# Editing a nanobody against a CdiI immunity protein

The target is a CdiI immunity protein domain-containing protein from Pseudomonadota; the sequence shown may cover just one domain. The binding site spans strands, helices and loops, and mixes hydrophobic side chains with polar and charged ones.

Target sequence: MDLIFTKDFFQSGSNRFGVLFHESSGYENFGWLADFLMDDGGVGVKHLLEMSETLLKEILEEVPNGSEVEQYREHFGVIVGKEMTKIDSLLTDEIVVVMPTEIVIKKLKECIEFIKNNYADEL

The binder is a 121-residue nanobody that starts as: QWQLVESGGGLVQAGGSLRLSCTASGFTFPILYMGWYRQTAGNEREWVALIYSNGGTLYADSVKGRFTISRDNAKNTVYLQMNSLKPEDTAVYYCTAVVLDRDTRKVTQYWGQGTPVTVSS

In silico complex, binder last:
């Protein structure tokens, strides 16, 4: 899965954090994870980082014990189980994708690292 | 009654290839995706690959470029072509199928019995 983290989501020099889906063989499932990862509710990267780090901490502490971990943002949510993660659209009230939790953890860590490395003056 | 029937495991030398198969039958809901996990002694299961019913594929980083997952919709069968095998690929490989009941939002994951793969150096 190829997600691209960027400081220029609108391709305009705006310094806007975003997550782009790298073009591939016509499958849109990766886009839902990208949408969740950048869902800051309009607040900004400091808040997004706080939500992302909280989620990662809860996943690492609770999911190995057999608990599911949930986080709901403005437009999207996740339900993280031991083997698989559901992504929920709050706009349509649907589970829009299910994927291995291992992928979600990896991309969440990459997202956190990118924000820390590229937005340190805003934290 | 649902079934996941696996085949194709065995012993192979490093650098060799194996092809795993898994046939699904008897499921009352449409399968969202099928895939493979693997497990070594003393460790938790590790995800390997999956293929969605619409043909989308995902791979663990450890197998990208070496393993290929594919499907035959007419036979409800998924294949894992494993090339350039390494001793680290030695594991029991489990077929899995995931079903989403969209009315109840319930996700259920079903498991095969597992097929051993041994890669000798």
């Amino acid at each position: 899965m190829d997600l691209i983290f960027t400081k220029d989501f609108f391709q305009s020099g705006s310094n806007r954090f975003g997550v782009l889906f790298h073009e591939s063989s016509g499958y849109e499932n990766f886009g839902w994870l990208a949408d969740f990862l950048m869902d800051d509710g309009g607040v900004g990267v400091k808040h997004l980082l706080e939500m992302s780090e909280t989620l990662l901490k809860e996943i690492l502490e609770e999911v190995p014990n057999g608990s599911e971990v949930e986080q709901y943002r403005e437009h999207f949510g996740v339900i993280v189980g031991k083997e698989m993660t559901k992504i929920d659209s709050l706009l349509t009230d649907e589970i829009v994708v299910v994927m291995p939790t291992e992928i979600v953890i990896k991309k969440l860590k990459e997202c956190i690292e990118f924000i820390k490395n590229n937005y340190a003056d805003e934290l | 009654q649902w079934q996941l029937v696996e085949s194709g495991g065995g012993l192979v030398q490093a650098g060799g290839s194996l092809r795993l198969s898994c046939t699904a039958s008897g499921f009352t809901f449409p399968i969202l995706y099928m895939g493979w996990y693997r497990q070594t002694a003393g460790n938790e299961r590790e995800w390997v690959a999956l293929i969605y019913s619409n043909g989308g594929t995902l791979y663990a980083d450890s197998v990208k470029g070496r393993f290929t997952i594919s499907r035959d919709n007419a036979k409800n069968t998924v294949y894992l072509q494993m090339n350039s095998l390494k001793p680290e690929d030695t594991a029991v490989y489990y077929c899995t199928a995931v079903v989403l009941d969209r009315d109840t939002r319930k996700v259920t994951q079903y498991w095969g019995q597992g097929t051993p793969v041994t890669v000798s150096s």

All structures and outcomes here are computed, with effects on binding judged from modelled complexes rather than measured. Residues are numbered sequentially along each chain, not by an antibody scheme. Each round edits the baseline, meaning the best binder so far. CDR1, CDR2 and CDR3 are the binder's variable loops.

## Round 1: Arg105→Gly

Q: Arg105 in CDR3 forms salt bridges with target Asp88 and Asp93, hydrogen-bonds to the Asp93 backbone and rests against target Ile95. If we introduce glycine, should we expect the binder to improve?

A: No, expect a decline. The variant has no reliable modelled position on the target. Glycine has no side chain, so it probably gives up both the charge pairing and the packing.

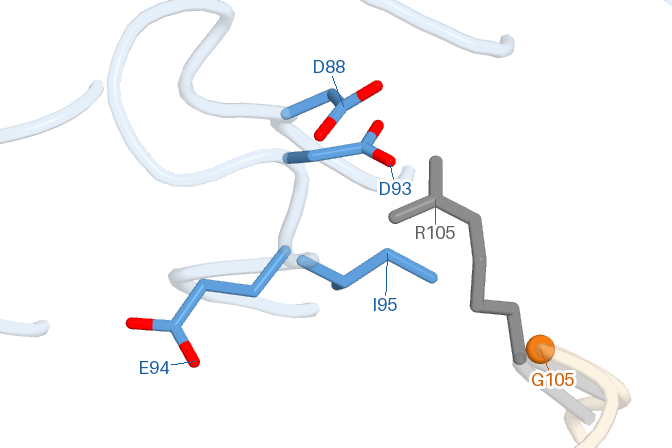
Arg105→Gly, with the old side chain in gray, the new residue in orange, and target Asp88, Asp93, Glu94 and Ile95 in blue. Each close-up shows one of several predicted models, with close polar atoms joined by dashes; only those that persist from model to model count as bonds in the text.

## Round 2: Thr57→Ala

Q: Thr57 in CDR2 only grazes target Phe30. Does alanine improve predicted binding?

A: No, it is roughly neutral, and the baseline stays. Ala57 grazes the same ring, which suggests that threonine's hydroxyl and extra bulk contribute little here.

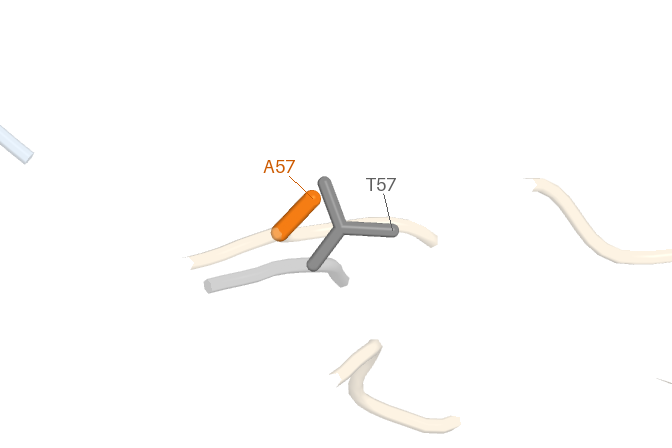
Thr57→Ala, with no target residue near enough to be drawn.

## Round 3: Arg105→Lys

Q: Arg105 pairs with target Asp88 and Asp93 and lies against Ile95. Can I order the lysine variant without expecting to lose binding?

A: Yes, predicted binding holds steady. Lys105 keeps both salt bridges, packs against target Asp93 and Ile95, and makes a backbone hydrogen bond to target Lys86. One long, positive side chain apparently stands in for another. With no gain, the baseline keeps arginine.

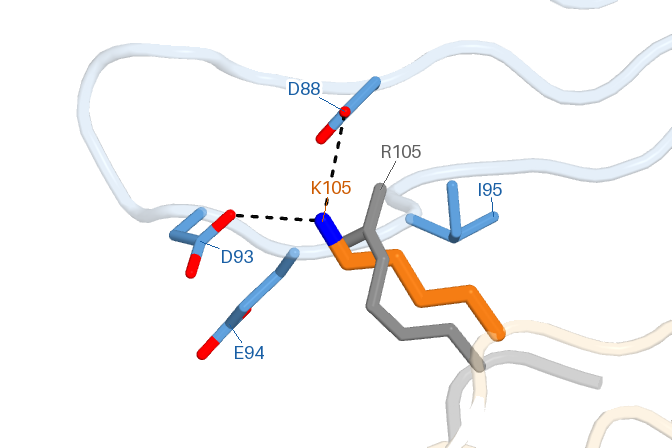
Arg105→Lys beside target Asp88, Asp93, Glu94 and Ile95.

## Round 4: Tyr33→Phe

Q: Tyr33 in CDR1 sits against target Val98. With phenylalanine there, would the modelled binder hold on more firmly?

A: Yes, a firmer hold is predicted, and Phe33 enters the baseline. It contacts target Met84 as well as Val98, and a ring without a hydroxyl probably suits these hydrophobic neighbours better. The gain comes even though binder Val98 and Gln109 lose their packing against target Met84, and binder Glu44 loses its salt bridge to target Lys82.

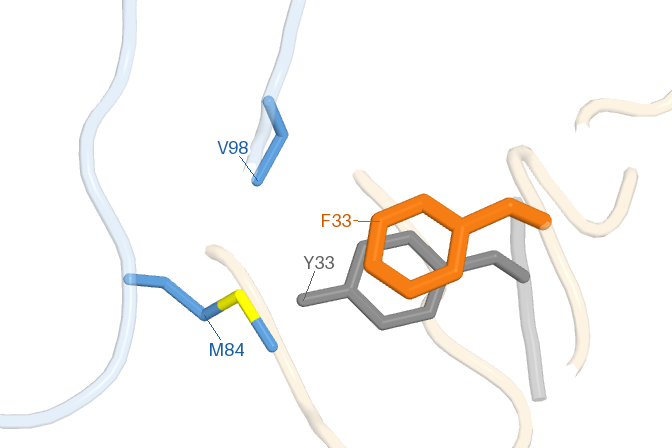
Tyr33→Phe beside target Met84 and Val98.

## Round 5: Phe33→Tyr, Thr57→Ala and Leu58→Tyr

Q: Binder Phe33 contacts target Met84 and Val98. In CDR2, Thr57 brushes target Ser25 and Phe30, while Leu58 lies against Met1, Phe30 and Ile103. Is a variant with Tyr33, Ala57 and Tyr58 a predicted improvement?

A: No, it is a step backward. Tyr33 loses target Met84, which binder Val98 and Gln109 regain. Ala57 has no consistent contact, and Tyr58 keeps only target Phe30 and Ile103. Undoing round 4 plausibly contributes, so this result cannot settle the value of Tyr58.

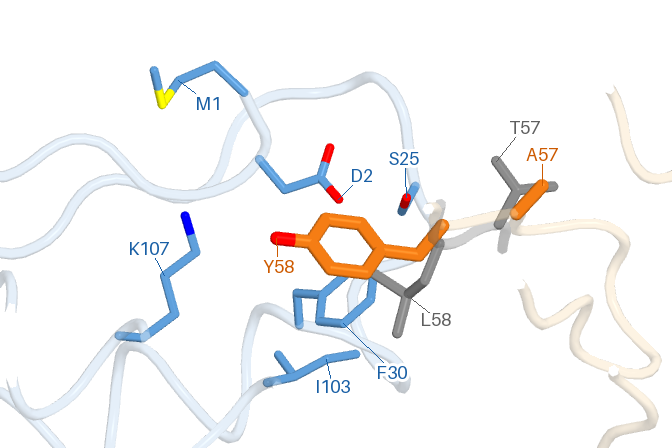
Leu58→Tyr and Thr57→Ala among target residues including Met1, Ser25, Phe30 and Ile103.

## Round 6: Leu58→Met

Q: Binder Leu58 touches target Met1, Phe30 and Ile103. Does the methionine variant retain, exceed or fall short of the baseline's predicted binding?

A: It exceeds it, and Met58 is carried forward. The new side chain keeps target Phe30 and Ile103 and trades Met1 for Asn29. Being unbranched and flexible, methionine may follow this helical surface more closely than leucine.

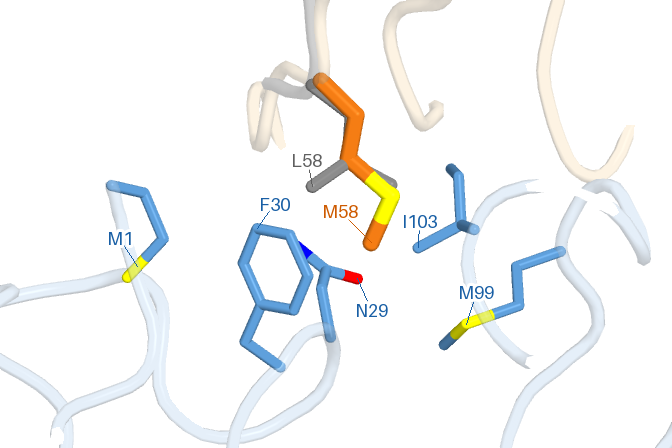
Leu58→Met with target Met1, Asn29, Phe30, Met99 and Ile103.

## Round 7: Phe33→Leu

Q: The ring of binder Phe33 rests on target Met84 and Val98. If we introduce leucine, should we expect improvement?

A: No, expect a decline. Leu33 only skims those residues, so it is probably too small or poorly shaped to replace the ring. Elsewhere, binder Asn54 and Met58 change partners and binder Lys64 loses a salt bridge to target Asp2, although binder Glu44 regains target Lys82.

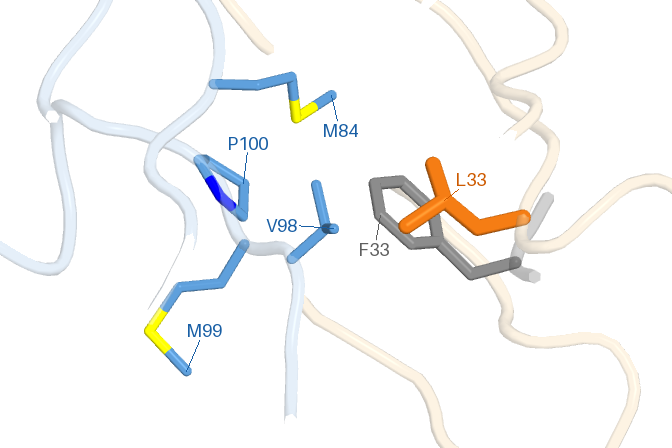
Phe33→Leu with target Met84, Val98, Met99 and Pro100.

## Round 8: Asn54→Gln

Q: Asn54 in CDR2 hydrogen-bonds to target Glu28. Does the longer amide of glutamine improve predicted binding?

A: No, it is about neutral, so Asn54 stays. Gln54 finds no lasting partner on the target, suggesting that the bond to Glu28 is worth little in this baseline.

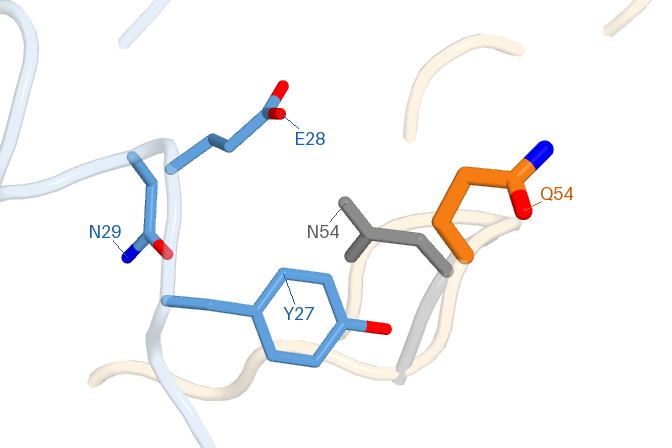
Asn54→Gln near target Tyr27, Glu28 and Asn29.

## Round 9: Leu50→Trp, Gly56→Tyr and Val107→Tyr

Q: In CDR2, Leu50 sits on target Pro100 and Gly56 grazes target Asn29. Val107 in CDR3 nestles against target Met84, Lys86 and Val98. Can I order Trp50, Tyr56 and Tyr107 together without expecting a loss?

A: No, predicted binding drops sharply, and no dependable binding arrangement emerges. Three large rings replace smaller residues and may crowd the interface, but the blame cannot be assigned to any one.

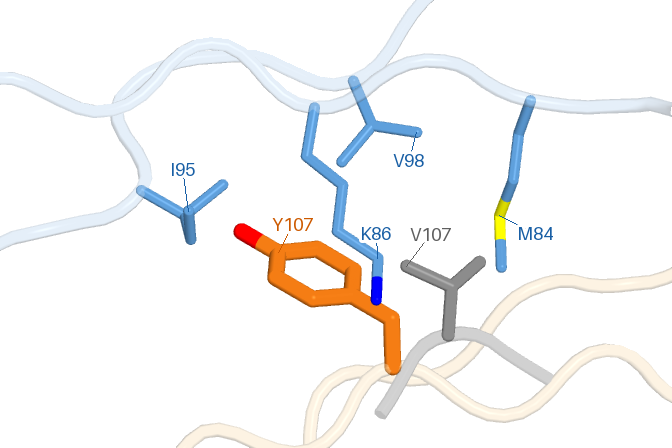
Val107→Tyr with target Met84, Lys86, Ile95 and Val98.

## Round 10: Leu100→Phe

Q: Leu100 in CDR3 leans on target Ile95. Would phenylalanine give a firmer hold in the model?

A: No, the predicted hold is weaker. Phe100 reaches target Val98 as well as Ile95, and binder Arg105 gains a hydrogen bond to the target Asp93 backbone. However, binder Phe33 loses target Val98, and binder Met58 loses target Asn29. The larger ring may gain its contact at the expense of better packing elsewhere.

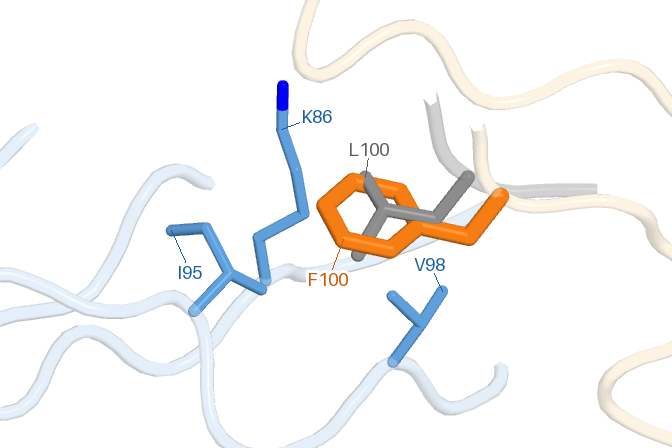
Leu100→Phe beside target Lys86, Ile95 and Val98.

## Round 11: Tyr52→Lys, Met58→Trp and Gln109→Arg

Q: Tyr52 in CDR2 contacts target Asn29 and Val97 and hydrogen-bonds to the target Val98 backbone. Binder Met58 touches target Asn29, Phe30 and Ile103, while Gln109 in CDR3 brushes target Glu83 and Met84. Are Lys52, Trp58 and Arg109 together a predicted improvement?

A: No, they are a large step backward, and the binder cannot be placed with confidence. Losing the ring at 52 or overfilling position 58 could be responsible, though no edit is tested alone.

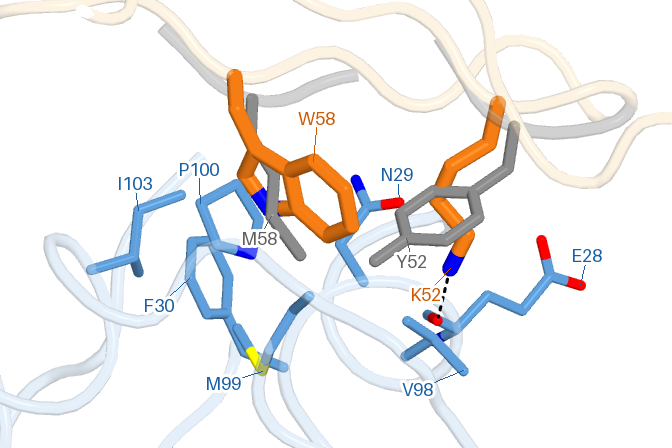
Met58→Trp and Tyr52→Lys among target residues including Asn29, Phe30, Val98 and Ile103.

## Round 12: Phe33→Tyr, Asn54→Ser and Arg102→Glu

Q: Binder Phe33 contacts target Met84 and Val98, and binder Asn54 bonds to target Glu28. Arg102 in CDR3 hydrogen-bonds to the target Ile95 backbone. Does a variant with Tyr33, Ser54 and Glu102 retain, exceed or fall short of the baseline's predicted binding?

A: It falls far short. Ser54 keeps the Glu28 bond, but Tyr33 loses Met84 and Glu102 has no stable contact. Added contacts from binder Val98 and Arg105 do not compensate. The restored hydroxyl at 33 and a negative charge near the target's acidic Asp93 and Glu94 may both contribute.

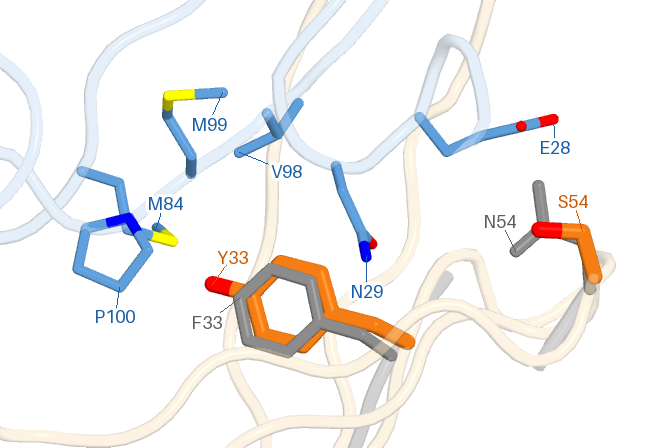
Phe33→Tyr and Asn54→Ser among target residues including Glu28, Asn29, Met84 and Val98.

## Round 13: Leu32→Val, Met58→Tyr and Val99→Thr

Q: Leu32 in CDR1 rests on target Val98, binder Met58 contacts target Asn29, Phe30 and Ile103, and Val99 in CDR3 has no regular target partner. If we introduce Val32, Tyr58 and Thr99, should we expect improvement?

A: Yes, improvement is expected, and all three join the baseline. Tyr58 packs against target Phe21, Asn29 and Phe30 and hydrogen-bonds to Asn29. Val32 only grazes target Val98, and Thr99 remains without a partner. Binder Phe33 takes over target Pro100 from Trp47, binder Val98 regains target Met84, and binder Asn54 loses its bond to target Glu28. Tyr58 offers the most visible explanation, but the credit belongs to the set.

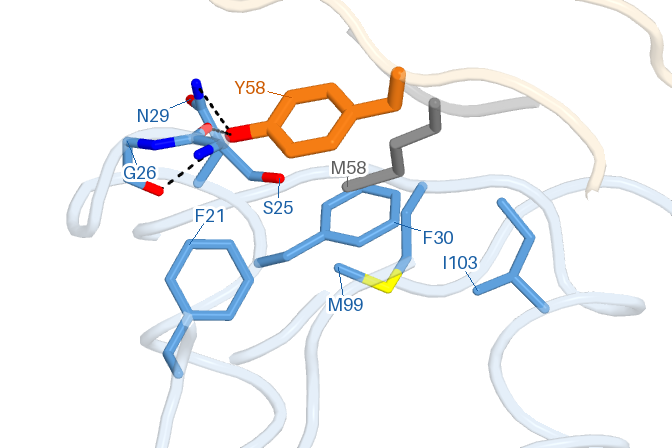
Met58→Tyr among target residues including Phe21, Asn29, Phe30 and Ile103.

## Round 14: Asn54→Tyr

Q: Binder Asn54 now hydrogen-bonds to target Asn29. Does tyrosine here improve predicted binding?

A: No, it makes it far worse. Tyr54 lies against target Glu28, and the bond to Asn29 is gone. Since glutamine is tolerated without a bond in round 8, the cost may come from the ring's bulk, or from the Asn29 bond mattering more than the earlier one to Glu28.

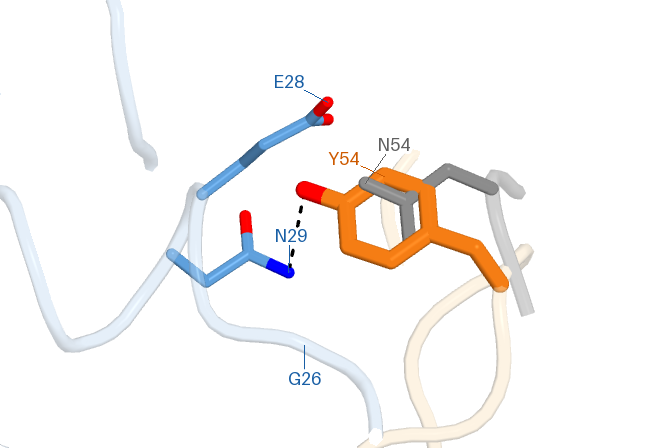
Asn54→Tyr near target Gly26, Glu28 and Asn29.

## Round 15: Tyr52→Trp, Tyr58→Ile and Arg105→His

Q: Binder Tyr52 engages target Asn29, Val97 and the Val98 backbone, while Tyr58 engages target Phe21, Asn29 and Phe30. Binder Arg105 pairs with target Asp88, rests on Ile95 and makes a backbone hydrogen bond to Lys86. Can I order Trp52, Ile58 and His105 without expecting a loss?

A: Yes, predicted binding holds steady, and the baseline is unchanged. Trp52 keeps the backbone bond and contacts target Asn29, Met99 and Pro100. Ile58 touches target Phe30 and Ile103, and His105 loses only the salt bridge. Binder Val32 gains packing against target Val98, and binder Trp47 bonds to target Glu102. Gains and losses may cancel, so each edit need not be neutral alone.

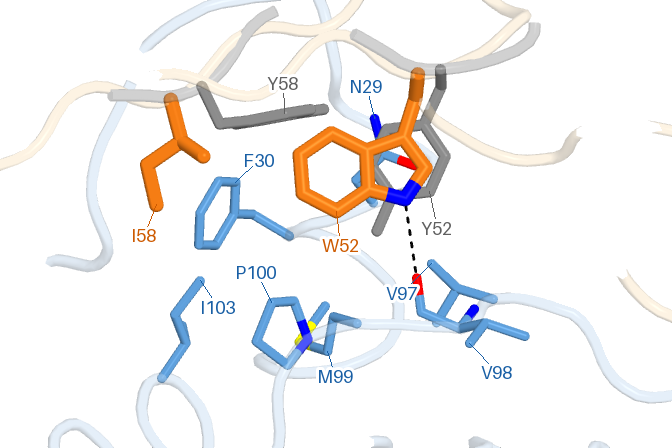
Tyr52→Trp and Tyr58→Ile among target residues including Asn29, Phe30, Val98, Pro100 and Ile103.

## Round 16: Tyr58→Phe

Q: Binder Tyr58 lies against target Phe21, Asn29 and Phe30, with a hydrogen bond to Asn29. Would phenylalanine make the modelled hold firmer?

A: No, a less firm hold is predicted. Phe58 contacts target Met1, Asn29, Phe30 and Ile103, but loses Phe21 and the hydrogen bond. Only the hydroxyl differs, so it probably both supplies that bond and helps position the ring.

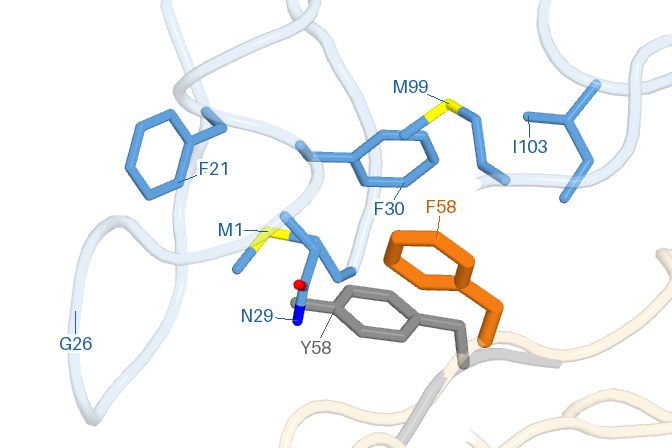
Tyr58→Phe among target residues including Met1, Phe21, Asn29, Phe30 and Ile103.

## Round 17: Leu100→Phe, Arg105→Tyr and Gln109→Tyr

Q: In CDR3, Leu100 touches target Ile95, Arg105 engages target Lys86, Asp88 and Ile95, and Gln109 skims target Glu83 and Met84. Is a variant with Phe100, Tyr105 and Tyr109 a predicted improvement?

A: No, it is a major step backward, with no trustworthy placement on the target. Phe100 is unfavorable alone in round 10. Two more rings and the lost positive charge may add to that cost, but there are no reliable contacts to confirm it.

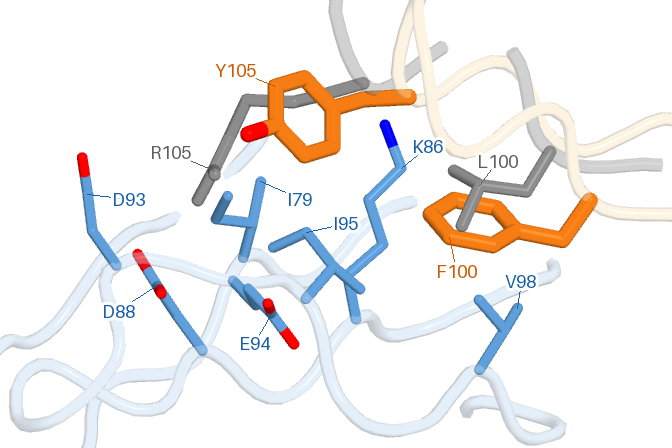
Arg105→Tyr and Leu100→Phe among target residues including Lys86, Asp88, Asp93, Ile95 and Val98.

## What this target wants from a binder

The best design comes from round 13 and carries Leu32→Val, Tyr33→Phe, Leu58→Tyr and Val99→Thr. It is predicted to bind far better than the starting nanobody, with moderate confidence in the modelled interface.

Final sequence: QWQLVESGGGLVQAGGSLRLSCTASGFTFPIVFMGWYRQTAGNEREWVALIYSNGGTYYADSVKGRFTISRDNAKNTVYLQMNSLKPEDTAVYYCTAVTLDRDTRKVTQYWGQGTPVTVSS

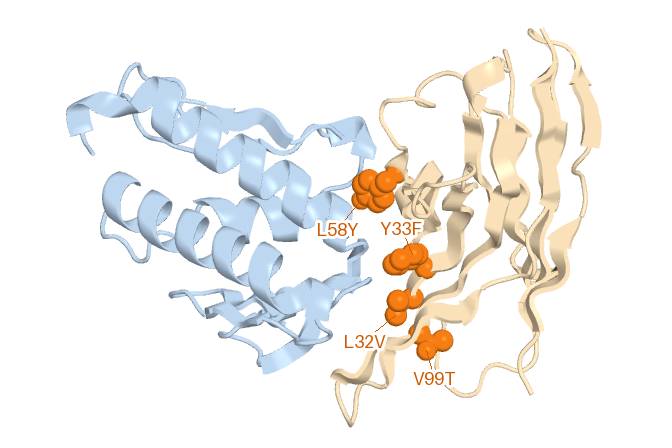
The final complex, with the target in pale blue, the binder in pale orange and side chains that differ from the start as orange spheres.

The predictions favor closely fitted hydrophobic cover over target Met84, Ile95, Val98 and Pro100. Binder position 33 does best with phenylalanine, ahead of both tyrosine and leucine, while binder Leu50, Val98, Leu100 and Val107 supply aliphatic packing. In the framework, Trp47 lies against target Glu102 and Ile103 and Asp61 pairs with target Lys106, though neither is tested.

Around target Asn29 and Phe30, they favor packing combined with hydrogen bonds: tyrosine at binder position 58, a compact polar residue at 54, and probably an aromatic residue at 52 that can bond to the target Val98 backbone. The same hydroxyl that is a liability at 33 is thus an asset at 58.

Near the target's acidic residues, they favor keeping binder Arg102 and using arginine or lysine at 105, with histidine tolerated there in one combination. They argue against glycine at 105, tyrosine at 54 and phenylalanine at 100. With less certainty, because the edits come in groups, they also argue against a negative charge at 102 and against adding several bulky rings at once.